Mutations in a minibinder against a Gudongella DUF4364 family protein

The target was a DUF4364 family protein from Gudongella.

Target sequence: MFQGMSEDTALQRLILLKITSSSMSNITNTKISEAAIENFDMNFFQVQQHLSELTESGFLASSKFGGEVTYSITDAGDSILELFKDKLSDQISSLVESLFITSGQLQGADASYFLSETGEYSVDLVLTERGLTIFRLTLSIPDEIQAKKICSNWKLEPSNIFGKIMKIIDPV

Starting binder sequence: PLTEKERTEEIYEIAKEELEELREILEEAIKNGDDPEEIERIRKEYTDLKNFVELFRELMQAYYGN

Structure prediction before any mutation:
């Protein structure tokens, strides 16, 4: 039996892309599944099939963190989402985004600096997720104004900066 | 002015043209005996673009009946 992709299947895939795009950091399979099942009338097997197919085809990237699979959206996935964004209703888009406003508040991004023995400023950039430090970067910076700016930039867009660093260190 | 469907179809046709160009680049690299690592890099780019074009087509079929 031949079947083209249904609008329901297309919408489910776009919703999963939107969920991964809206996360400030890599998102676990468990959190994606919970969001999809609770809010969008998907069952667990549909979610796993979509995630597997989207990853295999290059629209999501997967990795392991703490023994659990996590996902992030790729440039190809972002392009698909942008091309078909009008097929996500304002209600769906707003609901997905609201899930991550609360999650963003639970994710900690800290930055501090202090004058070290060397006469330079030690800058410490930290990302915490649910009580677990998942990223720490320490820099030695000679200028206080620069140290402050680095801290401010980190606090402004920590997930974007972290994501770019991870793409460089762990390319697909 | 172009409808959303017509604009999307135009973008899709451009993507298909880019895929064909990349296929030709890959075939030429193989024919010329280029560095195997470079051939595999191009092959990955081709496979990624092919998957993108295929999903794009499937979504257009789902929403516009193409």
């Amino acid at each position: 039996m031949f079947q083209g992709m249904s609008e329901d299947t297309a919408l489910q895939r776009l919703i999963l892309l939107k969920i991964t795009s809206s996360s400030m950091s890599n998102i676990t399979n468990t959190k994606i599944s919970e969001a999809a099942i609770e809010n969008f009338d998907m069952n667990f097997f549909q979610v796993q099939q979509h995630l597997s197919e989207l990853t295999e085809s290059g629209f999501l990237a997967s990795s392991k963190f703490g023994g659990e699979v996590t996902y992030s959206i790729t440039d190809a996935g972002d392009s698909i989402l942008e091309l078909f964004k009008d097929k996500l209703s304002d209600q769906i888009s707003s609901l997905v985004e609201s899930l991550f406003i609360t999650s963003g508040q639970l994710q900690g991004a800290d930055a501090s600096y202090f004058l070290s023995e060397t006469g330079e400023y030690s800058v410490d950039l930290v990302l915490t997720e649910r009580g677990l430090t998942i990223f720490r970067l320490t820099l030695s910076i000679p200028d206080e104004i620069q140290a402050k700016k680095i801290c401010s930039n980190w606090k402004l867009e920590p997930s974007n900066i972290f994501g770019k660093i991870m793409k460089i260190i762990d390319p697909v | 002015p172009l409808t959303e469907k017509e604009r999307t179809e135009e973008i899709y046709e451009i993507a298909k043209e880019e895929l064909e160009e990349l296929r030709e680049i890959l075939e030429e690299a193989i024919k010329n005996g280029d560095d195997p690592e470079e051939i595999e890099r191009i092959r990955k780019e081709y496979t990624d673009l092919k998957n993108f074009v295929e999903l794009f087509r499937e979504l257009m079929q789902a929403y516009y009946g193409n």

All structures and binding effects described here were computed, and only experiments could confirm them.

The first design introduced p.Glu4Arg and p.Glu58Gln into the binder. Glu4, in helix 1, lay against the like-charged target Asp86, and Glu58, in helix 2, touched target Met5. The pair was computed to be favorable, and this design became the parent. Both new residues kept those partners, while binder Gln61 gained a hydrogen bond to the Met5 backbone. Relief of charge repulsion probably helped, although neither mutation was tested alone.

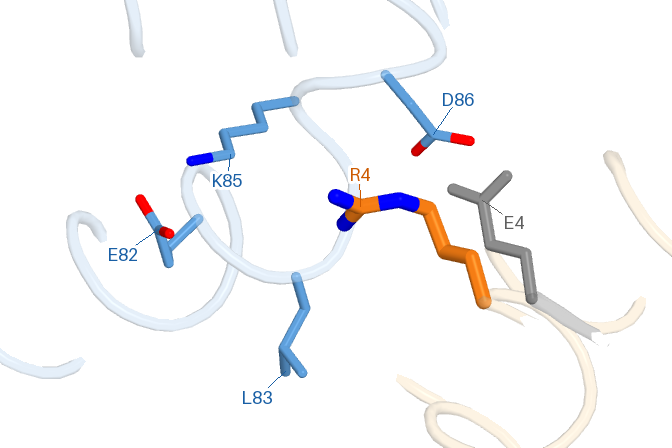
Position 4 in p.Glu4Arg near target Leu83 and Asp86, with the old side chain gray, the new one orange and target residues blue. Only one of the repeated predictions is pictured each time, with dashes for its possible hydrogen bonds; the text goes by what most predictions agree on, which may be fewer bonds.

The second design combined p.Asn51His and p.Tyr63Phe in helix 2. Asn51 touched target Ser57; Tyr63 lay among target Glu7, Ala10, Leu14, Phe84 and Lys87 and hydrogen-bonded to the Leu11 backbone. This was a poorer predicted binder than the parent. His51 still reached Ser57, and Phe63 kept the ring contacts without the hydrogen bond. Which mutation was responsible remained unclear.

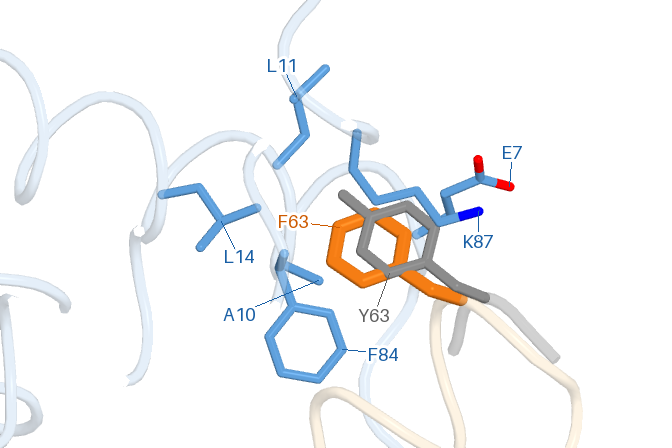
The p.Tyr63Phe site with target Leu11, Leu14, Phe84 and Lys87.

Next came p.Ile11Val, p.Asn51Leu and p.Leu59Trp. Ile11 rested against target Leu83, Asn51 against Ser57, and Leu59 among Ala10, Ile80 and Phe84. The modelled interface deteriorated sharply, and the binder could not be placed reliably. Tryptophan may have been too bulky for the hydrophobic site around leucine.

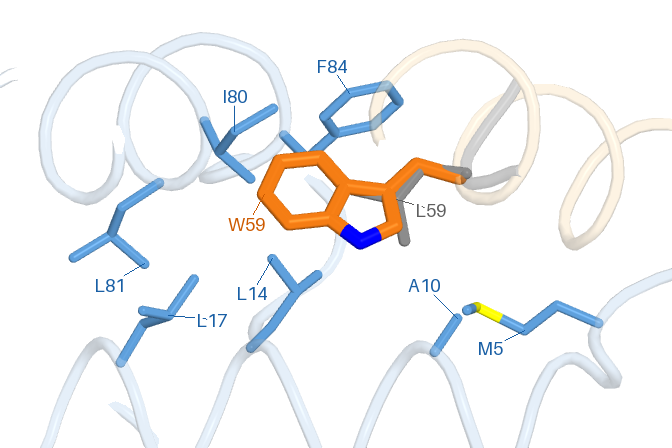
The p.Leu59Trp variant overlaid on the parent's pose, near target Ala10, Ile80 and Phe84.

The fourth design carried p.Phe52Val and p.Gln58Leu. Phe52 contacted target Ser79 and Ile80, and Gln58 contacted Met5. It was expected to be a much weaker binder, and its position on the target was uncertain. Valine plausibly could not cover the surface that the aromatic ring had occupied.

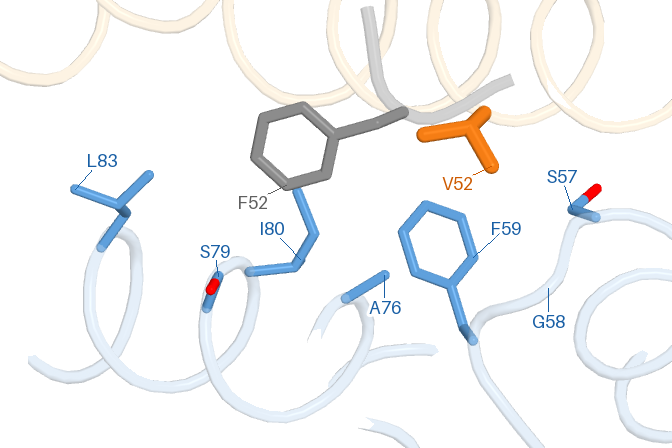
The p.Phe52Val site with target Phe59, Ser79 and Ile80.

The fifth design comprised p.Leu55Met, p.Leu59Val and p.Tyr63Arg. Leu55 touched target Phe59 and Ile80, Leu59 touched Ala10, Ile80 and Phe84, and Tyr63 sat between Leu14, Phe84 and Lys87. The combination was computed to be strongly unfavorable, with no dependable binding arrangement. Valine may have underfilled its site, while arginine would have brought positive charge near nonpolar residues and Lys87.

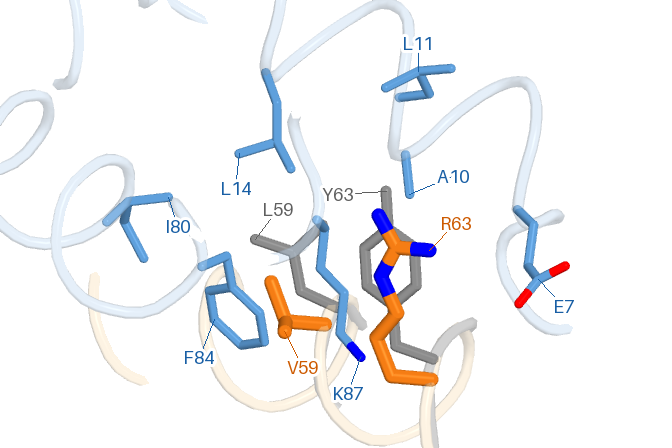
The p.Tyr63Arg and p.Leu59Val sites overlaid on the parent's pose, near target Leu14, Ile80, Phe84 and Lys87.

In the sixth design, p.Arg4Glu, p.Asn51Leu and p.Met60Val replaced residues touching target Asp86, Ser57 and Phe84, respectively. The result was a far poorer predicted binder whose orientation was unresolved. Possible causes included renewed repulsion from Asp86, loss of the polar amide at position 51 and the shorter reach of valine.

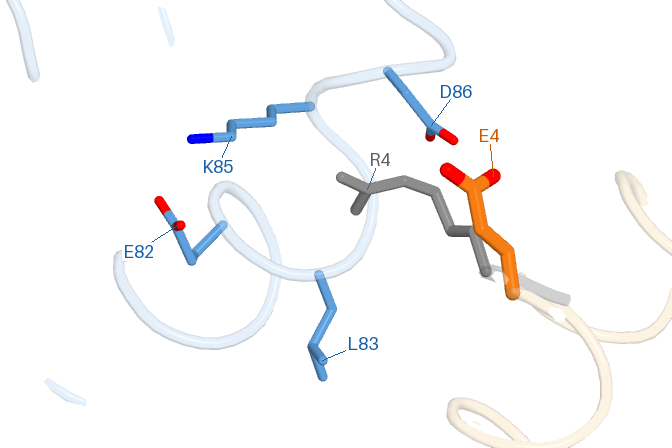
The p.Arg4Glu site with target Leu83 and Asp86.

The seventh design joined p.Leu55Phe, p.Leu59Phe and p.Gln61Thr. The leucines flanked target Ile80, and Gln61 touched target Gly4 and hydrogen-bonded to the Met5 backbone. The modelled interface deteriorated greatly. Binder Phe55 left Ile80 and reached target Arg13, Glu53, Leu54 and Ser57, binder Phe59 added target Leu14, and Thr61 made no lasting contact. The larger rings may have disturbed the fit despite their wider reach, and the lost hydrogen bond may have added to the cost.

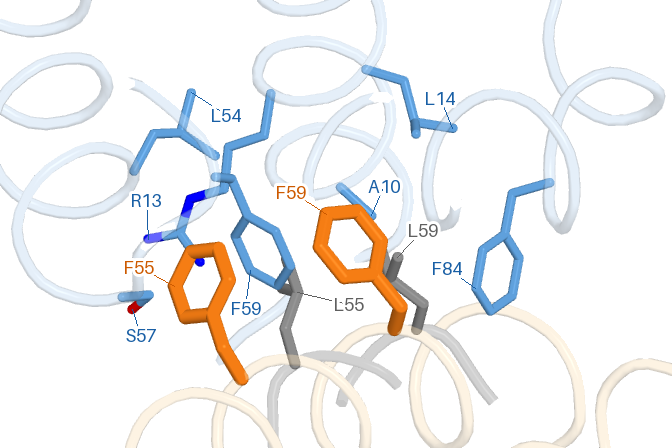
The p.Leu59Phe and p.Leu55Phe sites with target Ala10, Arg13, Phe59 and Phe84.

The eighth design made p.Thr8Leu and p.Glu20Ala in helix 1. Thr8 only grazed target Leu83 and Phe84, and Glu20 had no consistent partner on the target. This design was expected to be a stronger binder and became the parent. Leu8 settled against both hydrophobic residues, while Ala20 stayed clear of the interface. Binder Asn51 also gained a hydrogen bond to the target Ser57 backbone. Better nonpolar packing by leucine was the likeliest explanation, though an indirect effect of alanine remained possible.

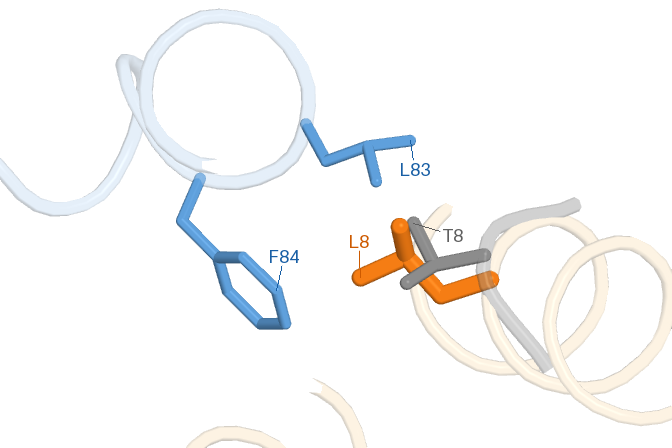
The p.Thr8Leu site with target Leu83 and Phe84.

The ninth design contained p.Arg4Lys, p.Leu59Tyr and p.Gln61Ser. Arg4 and Gln61 hydrogen-bonded to the backbones of target Leu83 and Met5, respectively, and Leu59 lay among Ala10, Ile80 and Phe84. These mutations were computed to be highly unfavorable, leaving the binder's placement in doubt. Tyrosine probably suited the leucine site poorly, and the shorter lysine and serine may have missed the backbone partners.

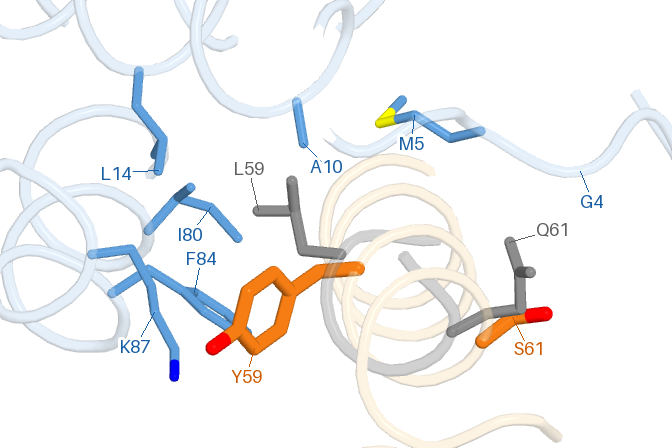
The p.Leu59Tyr and p.Gln61Ser sites overlaid on the parent's pose, near target Met5, Ala10 and Phe84.

The tenth design grouped p.Gln58Ile, p.Leu59Phe and p.Met60Val. Gln58 touched target Met5, while Leu59 and Met60 shared target Phe84. A much poorer predicted binder resulted, without a trustworthy model of the complex. Leucine's shape again appeared important, although the β-branched isoleucine and valine could also have destabilized the helix.

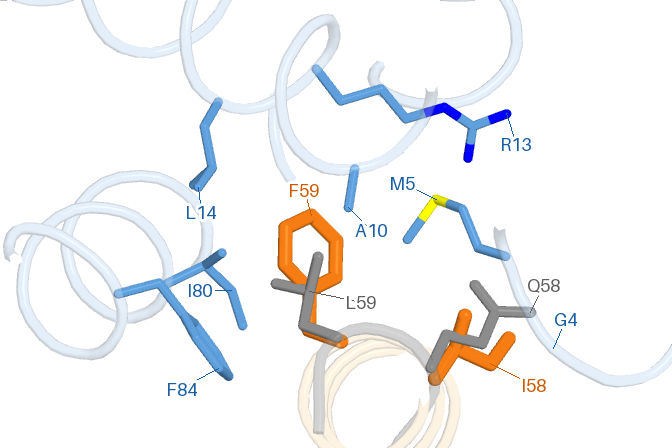
The p.Leu59Phe and p.Gln58Ile sites with target Met5, Ile80 and Phe84.

The eleventh design paired p.Phe52His with p.Tyr64Phe. Phe52 lay against target Phe59, Ser79 and Ile80, and Tyr64 both touched and hydrogen-bonded to Lys87. The modelled interface deteriorated markedly. His52 retained only Ile80, Phe64 touched Lys87 without bonding, and binder Leu8 lost target Phe84. Both the reduced hydrophobic coverage and the missing hydroxyl may have mattered.

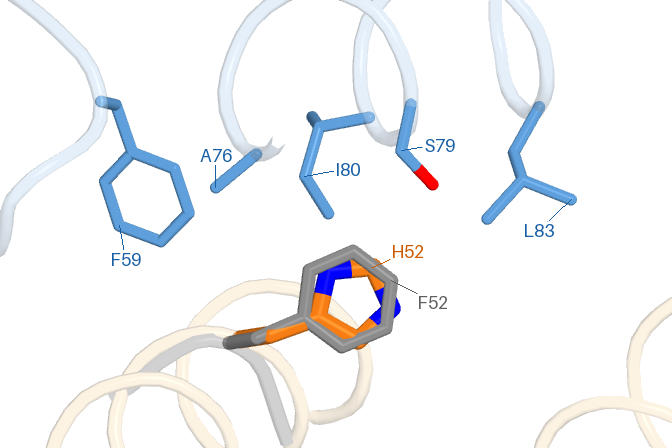
The p.Phe52His site with target Phe59, Ser79 and Ile80.

The twelfth design introduced p.Asn51Ser, p.Arg57Glu and p.Ala62Leu. Asn51 hydrogen-bonded to the target Ser57 backbone, binder Arg57 had no persistent target contact, and Ala62 touched target Met5. It was expected to be a far weaker binder. Ser51 still bonded to Ser57, Glu57 remained unengaged, and Leu62 met target Leu11 instead of Met5. Binder Leu8, Ile11 and Gln58 lost contact with target Phe84, Leu83 and Met5, respectively, suggesting that the bulkier Leu62 may have shifted the binder.

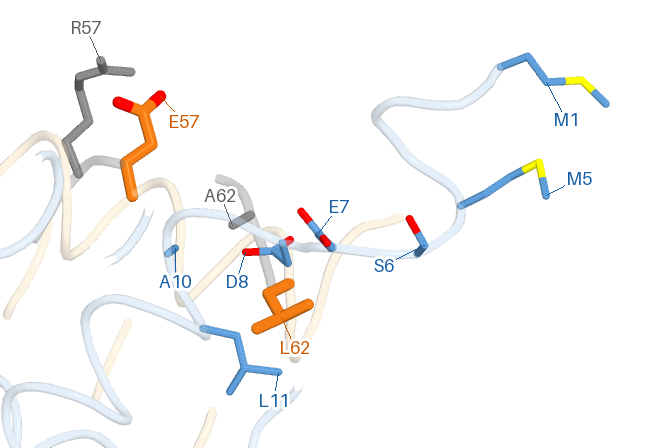
The p.Ala62Leu and p.Arg57Glu sites with target Met5, Glu7 and Leu11.

The thirteenth design combined p.Asp48Gly, p.Phe56Met and p.Tyr63Phe. Asp48 made no regular target contact, Phe56 touched target Leu83 and Phe84, and Tyr63 lay among Glu7, Ala10, Leu14 and Lys87, bonded to the Leu11 backbone. The modelled interface improved, and all three mutations passed into the new parent. Gly48 stayed out of contact, Met56 kept both partners, and Phe63 gave up the hydrogen bond but reached Phe84. Flexible methionine may have eased packing there, though the contacts did not single out a cause. The hydroxyl at position 63 thus seemed dispensable, making p.Asn51His the likelier liability in the second design.

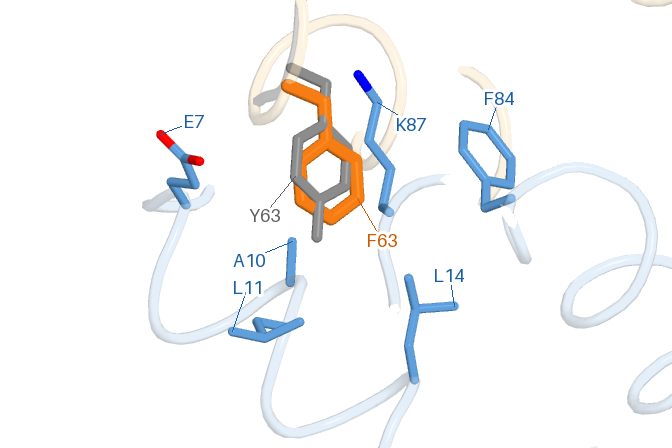
The p.Tyr63Phe site with target Ala10, Leu11, Leu14 and Phe84.

The fourteenth design carried p.Arg4Leu, p.Leu55Gln and p.Met60Tyr. Arg4 formed a salt bridge with target Asp86 and a hydrogen bond to the Leu83 backbone, Leu55 touched target Phe59 and Ile80, and Met60 touched Phe84. The set was computed to be very unfavorable, and no reliable complex emerged. Leucine could make neither of arginine's polar interactions, and glutamine was probably a poor match for hydrophobic neighbors.

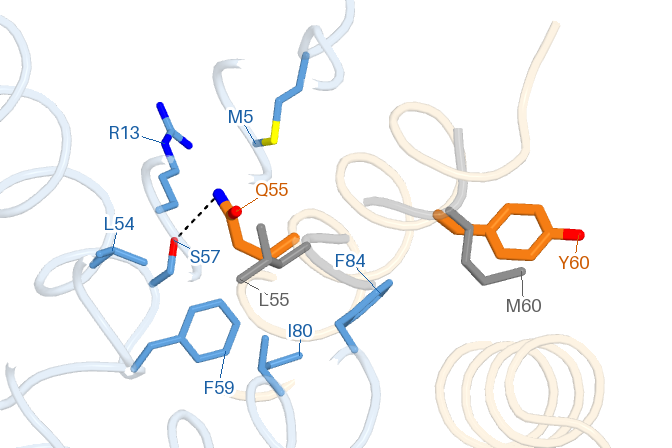
The p.Leu55Gln and p.Met60Tyr sites with target Phe59, Ile80 and Phe84.

In the fifteenth design, p.Asn51Tyr replaced the residue bonded to the target Ser57 backbone, and p.Leu55Lys replaced the one against target Phe59 and Ile80. This was a substantially poorer predicted binder. Tyr51 touched Ser57 without the bond, and binder Phe52 lost target Phe59. Lys55 kept leucine's partners and formed a salt bridge with target Glu53, but also approached the positive Arg13. The salt bridge apparently could not offset these changes.

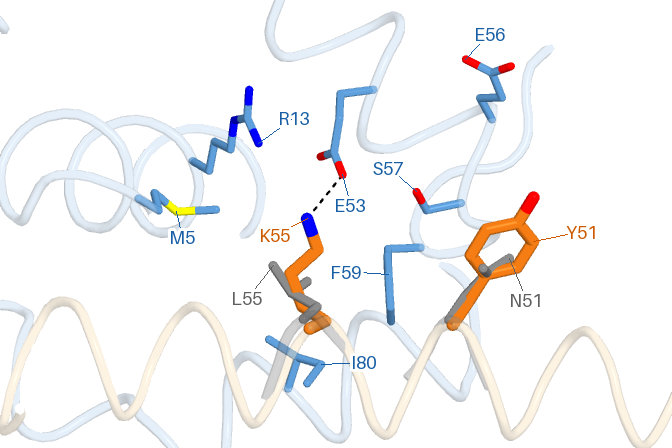
The p.Leu55Lys and p.Asn51Tyr sites with target Arg13, Glu53, Ser57 and Phe59.

The sixteenth design made p.Gln58Ala and p.Tyr64Met. Gln58 touched target Met5, and Tyr64 lay against and hydrogen-bonded to Lys87. It was expected to be a weaker binder. Ala58 kept Met5 and added target Phe2, but Met64 only brushed Lys87, and binder Ala62 lost Met5. As in the eleventh design, losing the bond to Lys87 may have contributed.

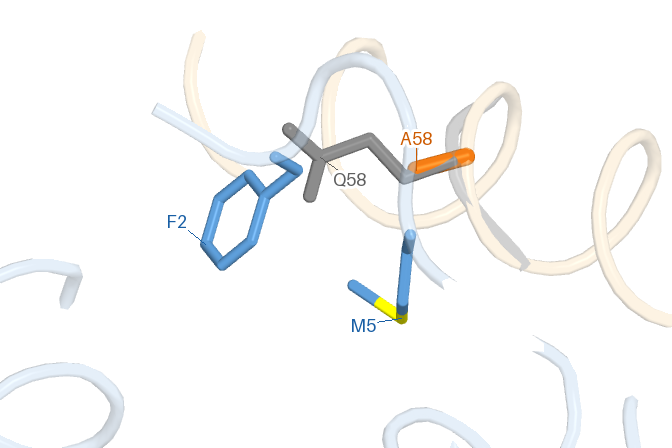
The p.Gln58Ala site with target Phe2 and Met5.

The thirteenth design was the best overall, a far better predicted binder than the start, with a confidently modelled interface. It carried p.Glu4Arg, p.Thr8Leu, p.Glu20Ala, p.Asp48Gly, p.Phe56Met, p.Glu58Gln and p.Tyr63Phe.

Final binder sequence: PLTRKERLEEIYEIAKEELAELREILEEAIKNGDDPEEIERIRKEYTGLKNFVELMRQLMQAFYGN

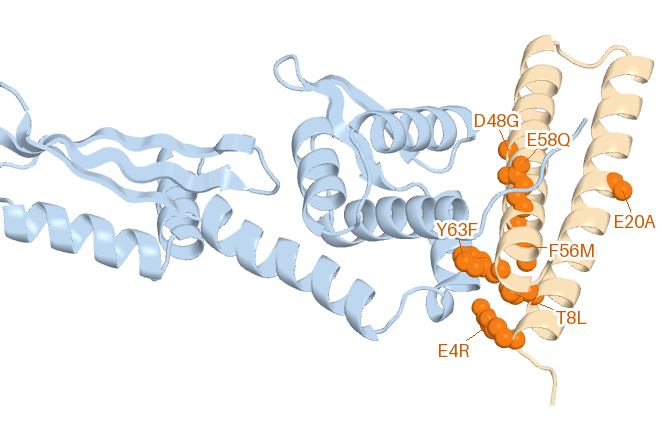
The whole final complex, with the target pale blue, the binder pale orange and side chains differing from the start as orange spheres.

Because mutations always came in groups, the preferences at individual positions remained inferences. The predictions favored a closely fitted hydrophobic face, carried mainly by helix 2. Binder Phe52 and Leu55 covered target Phe59 and Ile80, Leu8 and Met56 covered Leu83 and Phe84, and Leu59, Met60 and an aromatic ring at 63 extended the face across Phe84, Ala10 and Leu14. Around it, the models favored Arg4 beside target Asp86, Asn51 at the Ser57 backbone, Tyr64 at Lys87, and Gln58, Gln61 and a small Ala62 beside Met5. They argued against an acid at position 4, charged or polar residues at 55, arginine at 63, and both larger and smaller side chains at 59. Every design that replaced binder Asn51, Phe52, Leu55, Leu59, Met60, Gln61 or Tyr64 was a poorer predicted binder than its parent.